Side-chain substitutions in a nanobody designed against a DUF2513 protein

The target is a DUF2513 domain-containing protein from Bacillota, possibly a single domain of it: MKLNPDCIRDILLAVEENTGYRKELQISRALPLPEQLQKYDFETVAYHAKQCIMAGLLVKGHPFLRVEIPIADLTPAGHDFLANIRADTNWNRVKQKAKSVGSESLSILIQIASQVITSMLTQLHGF

The starting nanobody, numbered sequentially along its chain, is: QVQLVESGGGLVQPGGRLRLSCAASGFTGPILYRQWYRQSPGTERELVAAIKMADGSTDYGDSVKGRFTISRDNAKTTVYLEMNSLKPEDTATYYCSALVRRLIYWGRGTQVTVSS

Predicted starting complex, target first:
Amino acid sequence: MKLNPDCIRDILLAVEENTGYRKELQISRALPLPEQLQKYDFETVAYHAKQCIMAGLLVKGHPFLRVEIPIADLTPAGHDFLANIRADTNWNRVKQKAKSVGSESLSILIQIASQVITSMLTQLHGF
Amino acid sequence: QVQLVESGGGLVQPGGRLRLSCAASGFTGPILYRQWYRQSPGTERELVAAIKMADGSTDYGDSVKGRFTISRDNAKTTVYLEMNSLKPEDTATYYCSALVRRLIYWGRGTQVTVSS
Repeated sequence: MKLNPDCIRDILLAVEENTGYRKELQISRALPLPEQLQKYDFETVAYHAKQCIMAGLLVKGHPFLRVEIPIADLTPAGHDFLANIRADTNWNRVKQKAKSVGSESLSILIQIASQVITSMLTQLHGF
Repeated sequence: QVQLVESGGGLVQPGGRLRLSCAASGFTGPILYRQWYRQSPGTERELVAAIKMADGSTDYGDSVKGRFTISRDNAKTTVYLEMNSLKPEDTATYYCSALVRRLIYWGRGTQVTVSS
């Protein structure tokens, strides 16, 4: 499946809202999706959630009988990436830079997001 | 505000019996399932028993079928795990959980130790 960068950010936002101390999110065909994810079909959410787990952005949760993707939390890396892309202006810059280098892979999006924030901090502080 | 509190853990000899309780409070929406899980050090948390709150139907992990029984009180605030014919392999921290919509809530856990 082609990676949808906006689905990645929406998953991270949904996980942030729906996880906490002793509270975990269950992504399943048998359960309603979080509101942030209802614009996507289940297969799209499942694919992108698995990509986020494999990239080290999400902590895998404890399985329930009919759960396909249990999610316990964001990792520290997941929190950092989400912080960098939360604002639409930053996210749009990240996506534009990824397209200009010909790659929208998750690893490239993460790298560019850090660089965009570093550039903004340098501009705010000046020389 | 949401709480699941386990009680009834302890030390018991092989072949013995034990009853765990889990009290639920602070939930504002319907609970779909109440469950018991267990975990030994170095292992993944595994399902022990589940009860569907709408109809009372039950399900069990293969290793405990016929020995353990999940039940609930009439008020549906407390669930129980009756554990019979206990084995050393049943030694674990036992957690209760509740499924509400797409979220699983966990209790603190209670220790069960089966040792001679």

All structures and effects on binding here are computed rather than measured, each verdict resting on how favorably a predicted interface is rated.

The first mutant combines Arg101Leu, Arg102Thr and Leu103Gln in the binder's CDR3, and underperforms the starting design in silico. Position 101 only grazes the target with either side chain. Thr102 keeps the main-chain hydrogen bond to target Gln26 and meets Pro32, but loses the arginine's contacts with Leu25 and Pro34. Gln103 hydrogen-bonds to target Asn18 and also leaves Leu25. Lost nonpolar contact may be the cost, though no single substitution can be blamed.

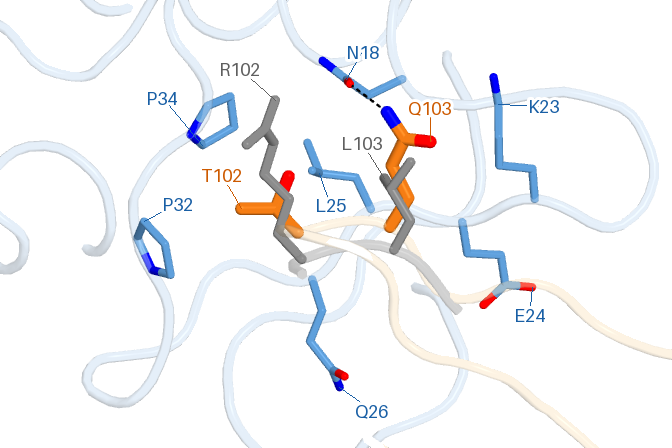
Arg102Thr and Leu103Gln near target Asn18, Leu25 and Pro34, with old side chains gray, new ones orange and target residues blue. Each close-up shows one of several predicted models, with close polar atoms joined by dashes; a bond that most other predictions lack is treated as absent in the text.

Tyr33Met and Gln35Trp in CDR1, together with Arg102Val, are disfavored by the calculation. Trp35 preserves the glutamine's contact with target Phe64, but Met33 and the binder's unchanged Leu99 both lose that ring. The short Val102 still touches target Leu25 but no longer reaches Leu33 or Pro34. Either loss could matter.

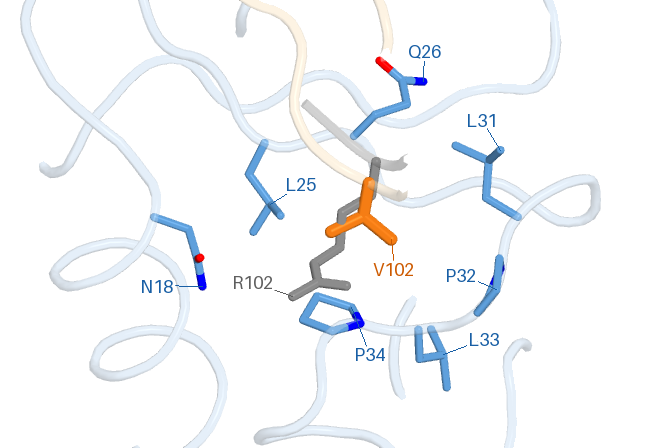
Arg102Val beside target Leu25, Leu33 and Pro34.

Leu99Val, in CDR3, scores far below the starting design, which remains the incumbent. The leucine lies against target Leu31 and Phe64. Valine, shorter and branched next to the backbone, may be unable to span them, but the mutant yields no reliable model of the complex in which to check.

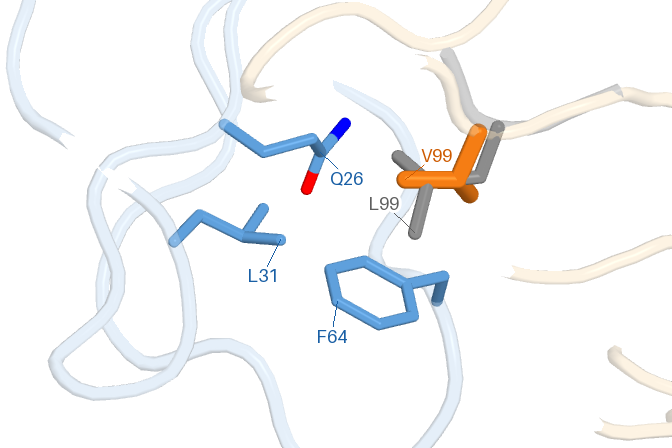
Leu99Val with target Gln26, Leu31 and Phe64.

Arg102Gly with Leu103Ile scores level with the incumbent and is not kept. Gly102 retains the hydrogen bond to target Gln26, which needs no side chain, but gives up Leu25, Leu33 and Pro34. Ile103 stays against target Asn18 and Lys23.

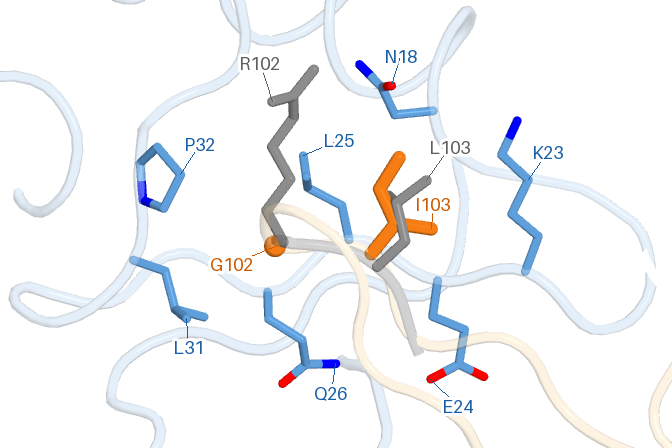
Arg102Gly and Leu103Ile near target Asn18, Lys23, Leu25 and Gln26.

Leu103Arg makes little difference to predicted binding, and the incumbent stands. The arginine gains a hydrogen bond to target Asn18, but leaves Leu25 and brings a positive charge close to Lys23. Attraction and repulsion may roughly cancel.

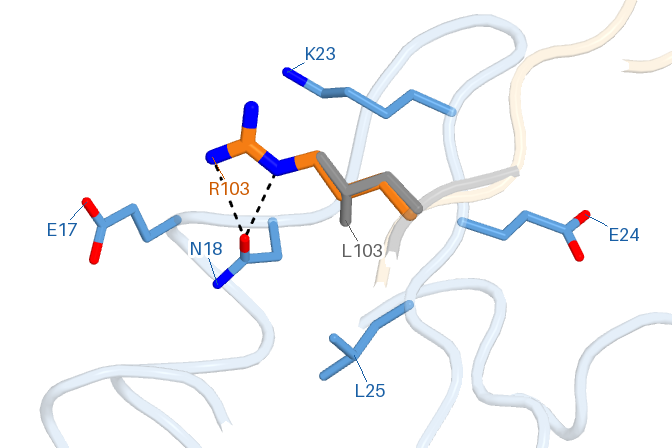
Leu103Arg beside target Asn18, Lys23 and Leu25.

Leu103Ile alone outperforms the incumbent in silico and replaces it. Isoleucine touches target Asn18 and Lys23, as leucine does, and drops Leu25, so the contacts do not explain the gain. Its branching may suit the extended backbone here. The result also suggests that Gly102 cancels this benefit in the earlier pairing.

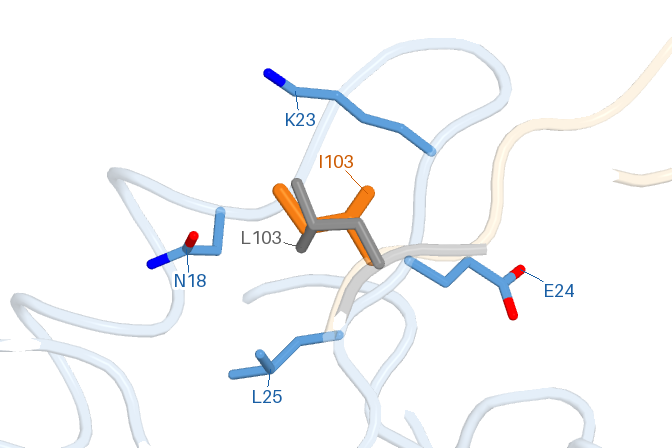
Leu103Ile among target Asn18, Lys23, Glu24 and Leu25.

With Leu99Arg and Ile104Ala, both in CDR3, the nanobody is predicted to bind more tightly, and both are carried forward. Arg99 lies against target Leu31 and Phe64, as the leucine did. Ala104 keeps the main-chain hydrogen bond to target Glu24 and the contacts with Gln26 and Phe64.

The larger change is in the binder's framework. Tyr37 moves its hydrogen bond from the backbone of target Pro63 to that of Leu65 and now touches Phe64, while binder Glu44 meets Pro63 and binder Tyr33 leaves Phe64. A smaller residue at 104 may let this target loop settle differently, but the two substitutions are not separated.

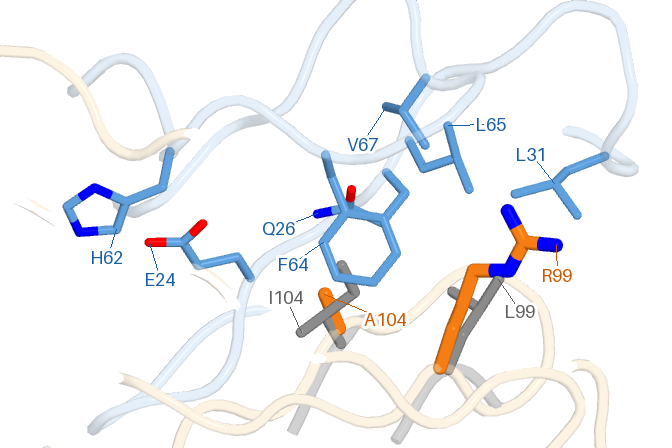
Leu99Arg and Ile104Ala around target Glu24, Gln26, Leu31 and Phe64.

The calculation strongly disfavors Ser97Gly, at the base of CDR3. Serine rests against target Phe64, which glycine scarcely reaches. The binder's Tyr37 loses its bond to Leu65 and its Glu44 leaves Pro63, and new CDR1 and CDR2 contacts with the same target loop do not compensate. Even a small side chain here seems to help seat Phe64.

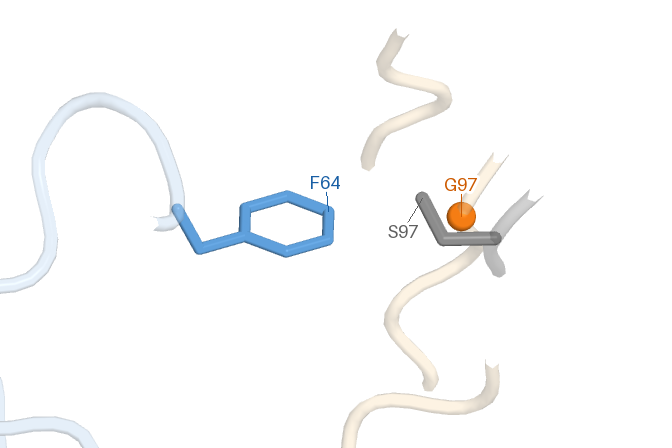
Ser97Gly next to target Phe64.

Ser97Phe, Arg101Phe and Ala104Asn together fall far below the incumbent in silico. No dependable bound structure emerges. Binder positions 97 and 104 both border target Phe64, so crowding is a plausible but unconfirmed cause.

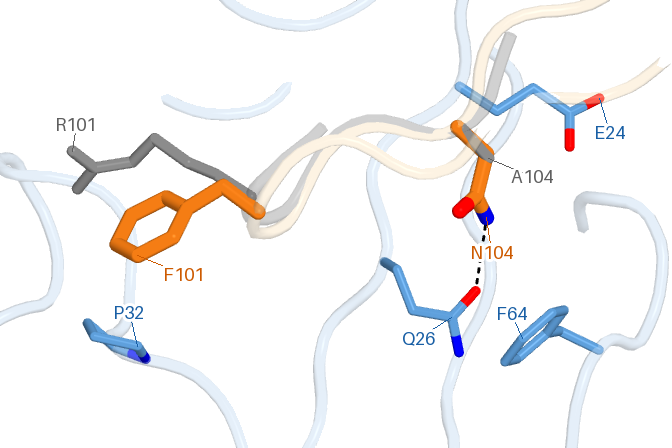
Arg101Phe and Ala104Asn with target Glu24, Gln26, Pro32 and Phe64.

The Ser97Ile, Arg99Phe mutant is predicted to bind much more weakly. Ile97 still touches target Phe64, and Phe99 makes broad contact with Gln26, Leu31, Phe64 and Val67. Yet binder Tyr37 returns to the Pro63 backbone, and framework residues Glu44 and Leu47 lose target Pro63 and Leu65. The added bulk appears to displace the loop from the framework.

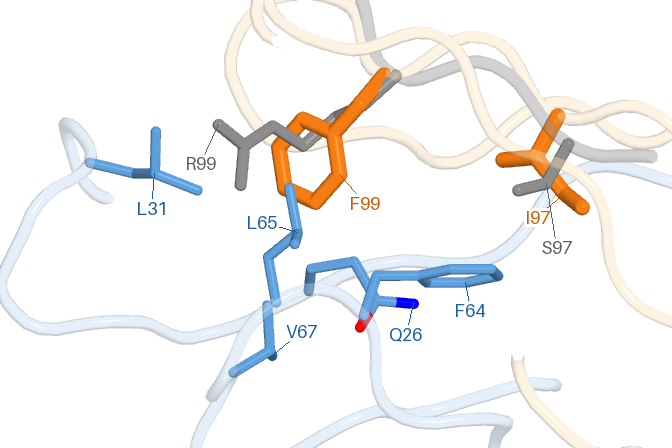
Ser97Ile and Arg99Phe near target Gln26, Leu31, Phe64 and Val67.

Ala104Val scores far below the incumbent. Valine keeps the bond to target Glu24 and the contact with Gln26 but loses Phe64, and binder Glu44 parts from Pro63. Its branched side chain may fit poorly in the arrangement adopted with alanine. Size is not an absolute bar, since isoleucine reaches Phe64 in the starting design.

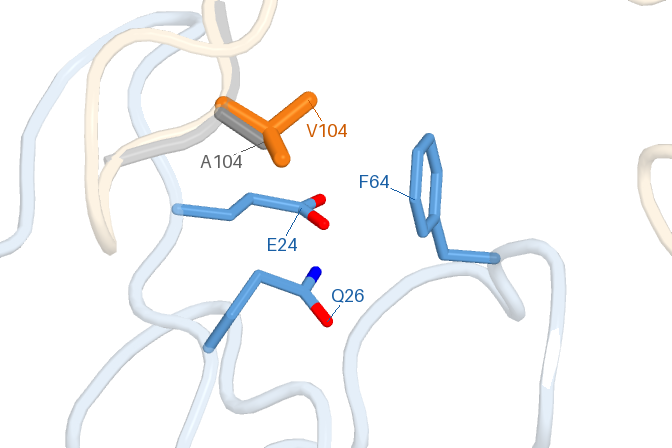
Ala104Val with target Glu24, Gln26 and Phe64.

Asp59Lys in CDR2, paired with Ala104Arg, underperforms in silico. Position 59 exchanges a glancing contact with target Arg66 for one with Phe64. Arg104 forms a salt bridge with target Glu24 and a hydrogen bond to the His62 backbone, but abandons Gln26 and Phe64, and binder Tyr37 again reverts to Pro63. The new polar bonds apparently do not repay the disturbed packing, though the charge reversal at 59 may contribute.

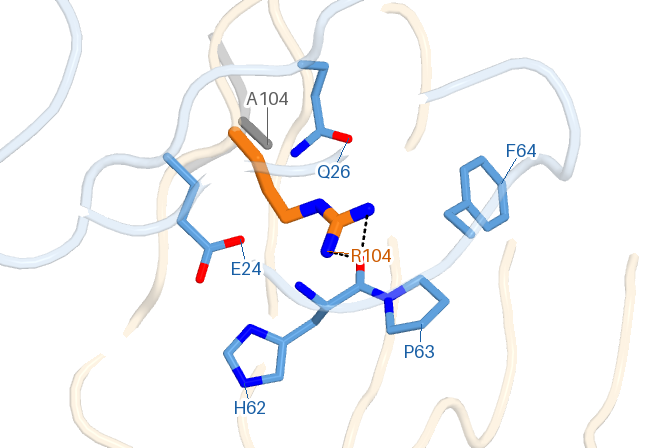
Ala104Arg near target Glu24, Gln26, His62 and Phe64.

Arg102Tyr is favored by the calculation and becomes the incumbent. Tyrosine keeps the main-chain bond to target Gln26 and covers Leu25, Leu33 and Pro34, while giving up the arginine's hydrogen bond to the Pro32 backbone. A rigid aromatic ring probably suits this nonpolar patch better than a flexible, charged chain.

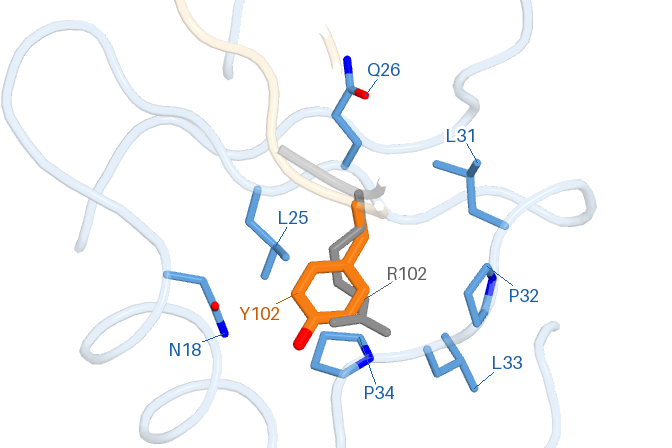
Arg102Tyr beside target Leu25, Pro32, Leu33 and Pro34.

Arg101Lys leaves predicted binding essentially unchanged, and arginine stays. Both side chains merely brush target Leu31, as befits a position at the edge of the interface.

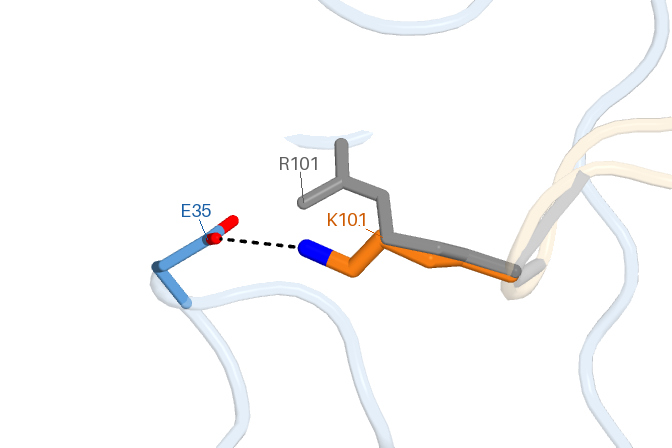
Arg101Lys shown with target Glu35.

Ala54Ser and Ser57Gly in CDR2, combined with Arg99Leu, score above the incumbent, and all three are retained. Neither CDR2 position touches the target consistently, before or after. The restored Leu99 drops target Gln26 but holds Leu31 and Phe64, nonpolar partners that suit it. Binder Asp59 gains a salt bridge with target Arg66, and Tyr102 extends to Pro32. The credit cannot be divided, but the earlier gain at 99 and 104 evidently does not need arginine to persist.

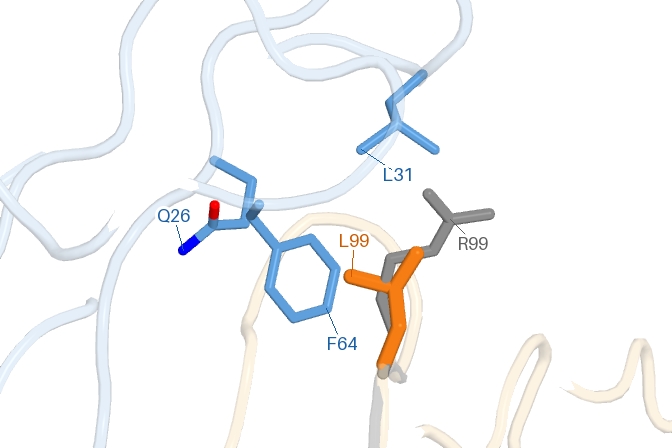
Arg99Leu with target Gln26, Leu31 and Phe64.

A mutant carrying Tyr102Arg, Ile103Val and Ala104Met is heavily disfavored by the calculation. Arg102 forms a salt bridge with target Glu35 but loses the tyrosine's contacts with Asn18, Pro32 and Leu33. Val103 and Met104 keep their predecessors' partners, yet binder Tyr37 slips back to target Pro63 and binder Glu44 loses its contact. Both the missing ring and the bulk at 104 are plausible causes.

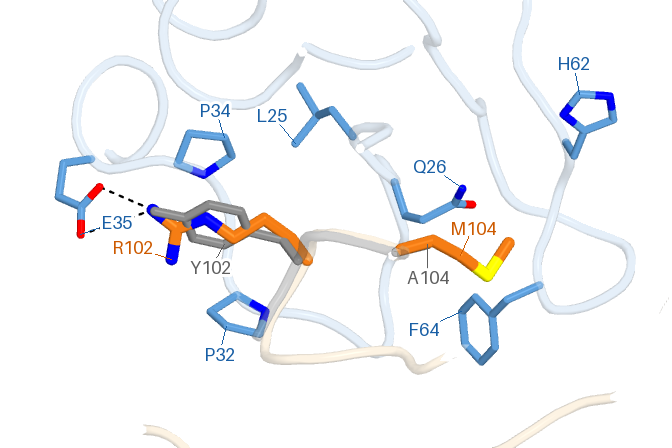
Tyr102Arg and Ala104Met near target Leu25, Pro32, Pro34, Glu35 and Phe64.

The best design carries Ala54Ser, Ser57Gly, Arg102Tyr, Leu103Ile and Ile104Ala. It has a confidently modelled interface and is predicted to bind far more tightly than the start. Its sequence is: QVQLVESGGGLVQPGGRLRLSCAASGFTGPILYRQWYRQSPGTERELVAAIKMSDGGTDYGDSVKGRFTISRDNAKTTVYLEMNSLKPEDTATYYCSALVRYIAYWGRGTQVTVSS

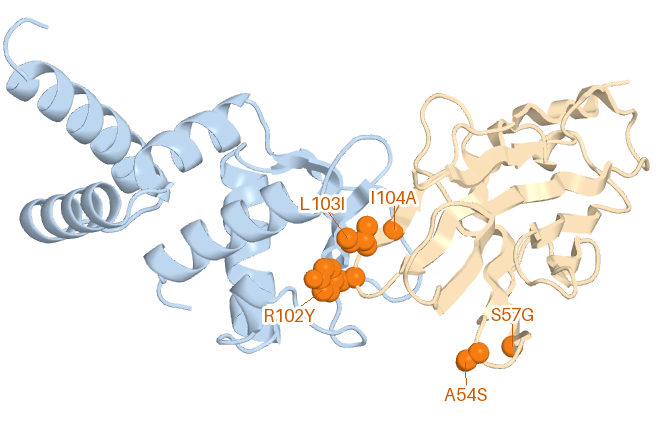
The final complex, with the target pale blue, the binder pale orange and side chains that differ from the start as orange spheres.

The predictions favor a binder whose residues 102, 104 and 106 pair through their backbone with target Gln26, Glu24 and Arg22. Along that stretch they prefer tyrosine at 102 to cover target Leu25 and Pro32 through Pro34, isoleucine at 103 against Asn18 and Lys23, and alanine at 104. Around target Phe64 they favor a close fit from binder Ser97, Leu99 and Ala104, with framework Tyr37 bonded to the Leu65 backbone, Glu44 against Pro63 and CDR2 Asp59 paired with Arg66. Binder position 101 accepts arginine or lysine.

The substitutions to avoid, by these calculations, are glycine at 97, valine at 99 or 104 and, less certainly, bulky residues at 97 or 104 and short ones at 102. An added salt bridge or hydrogen bond is not predicted to rescue a design that loses its fit around target Phe64.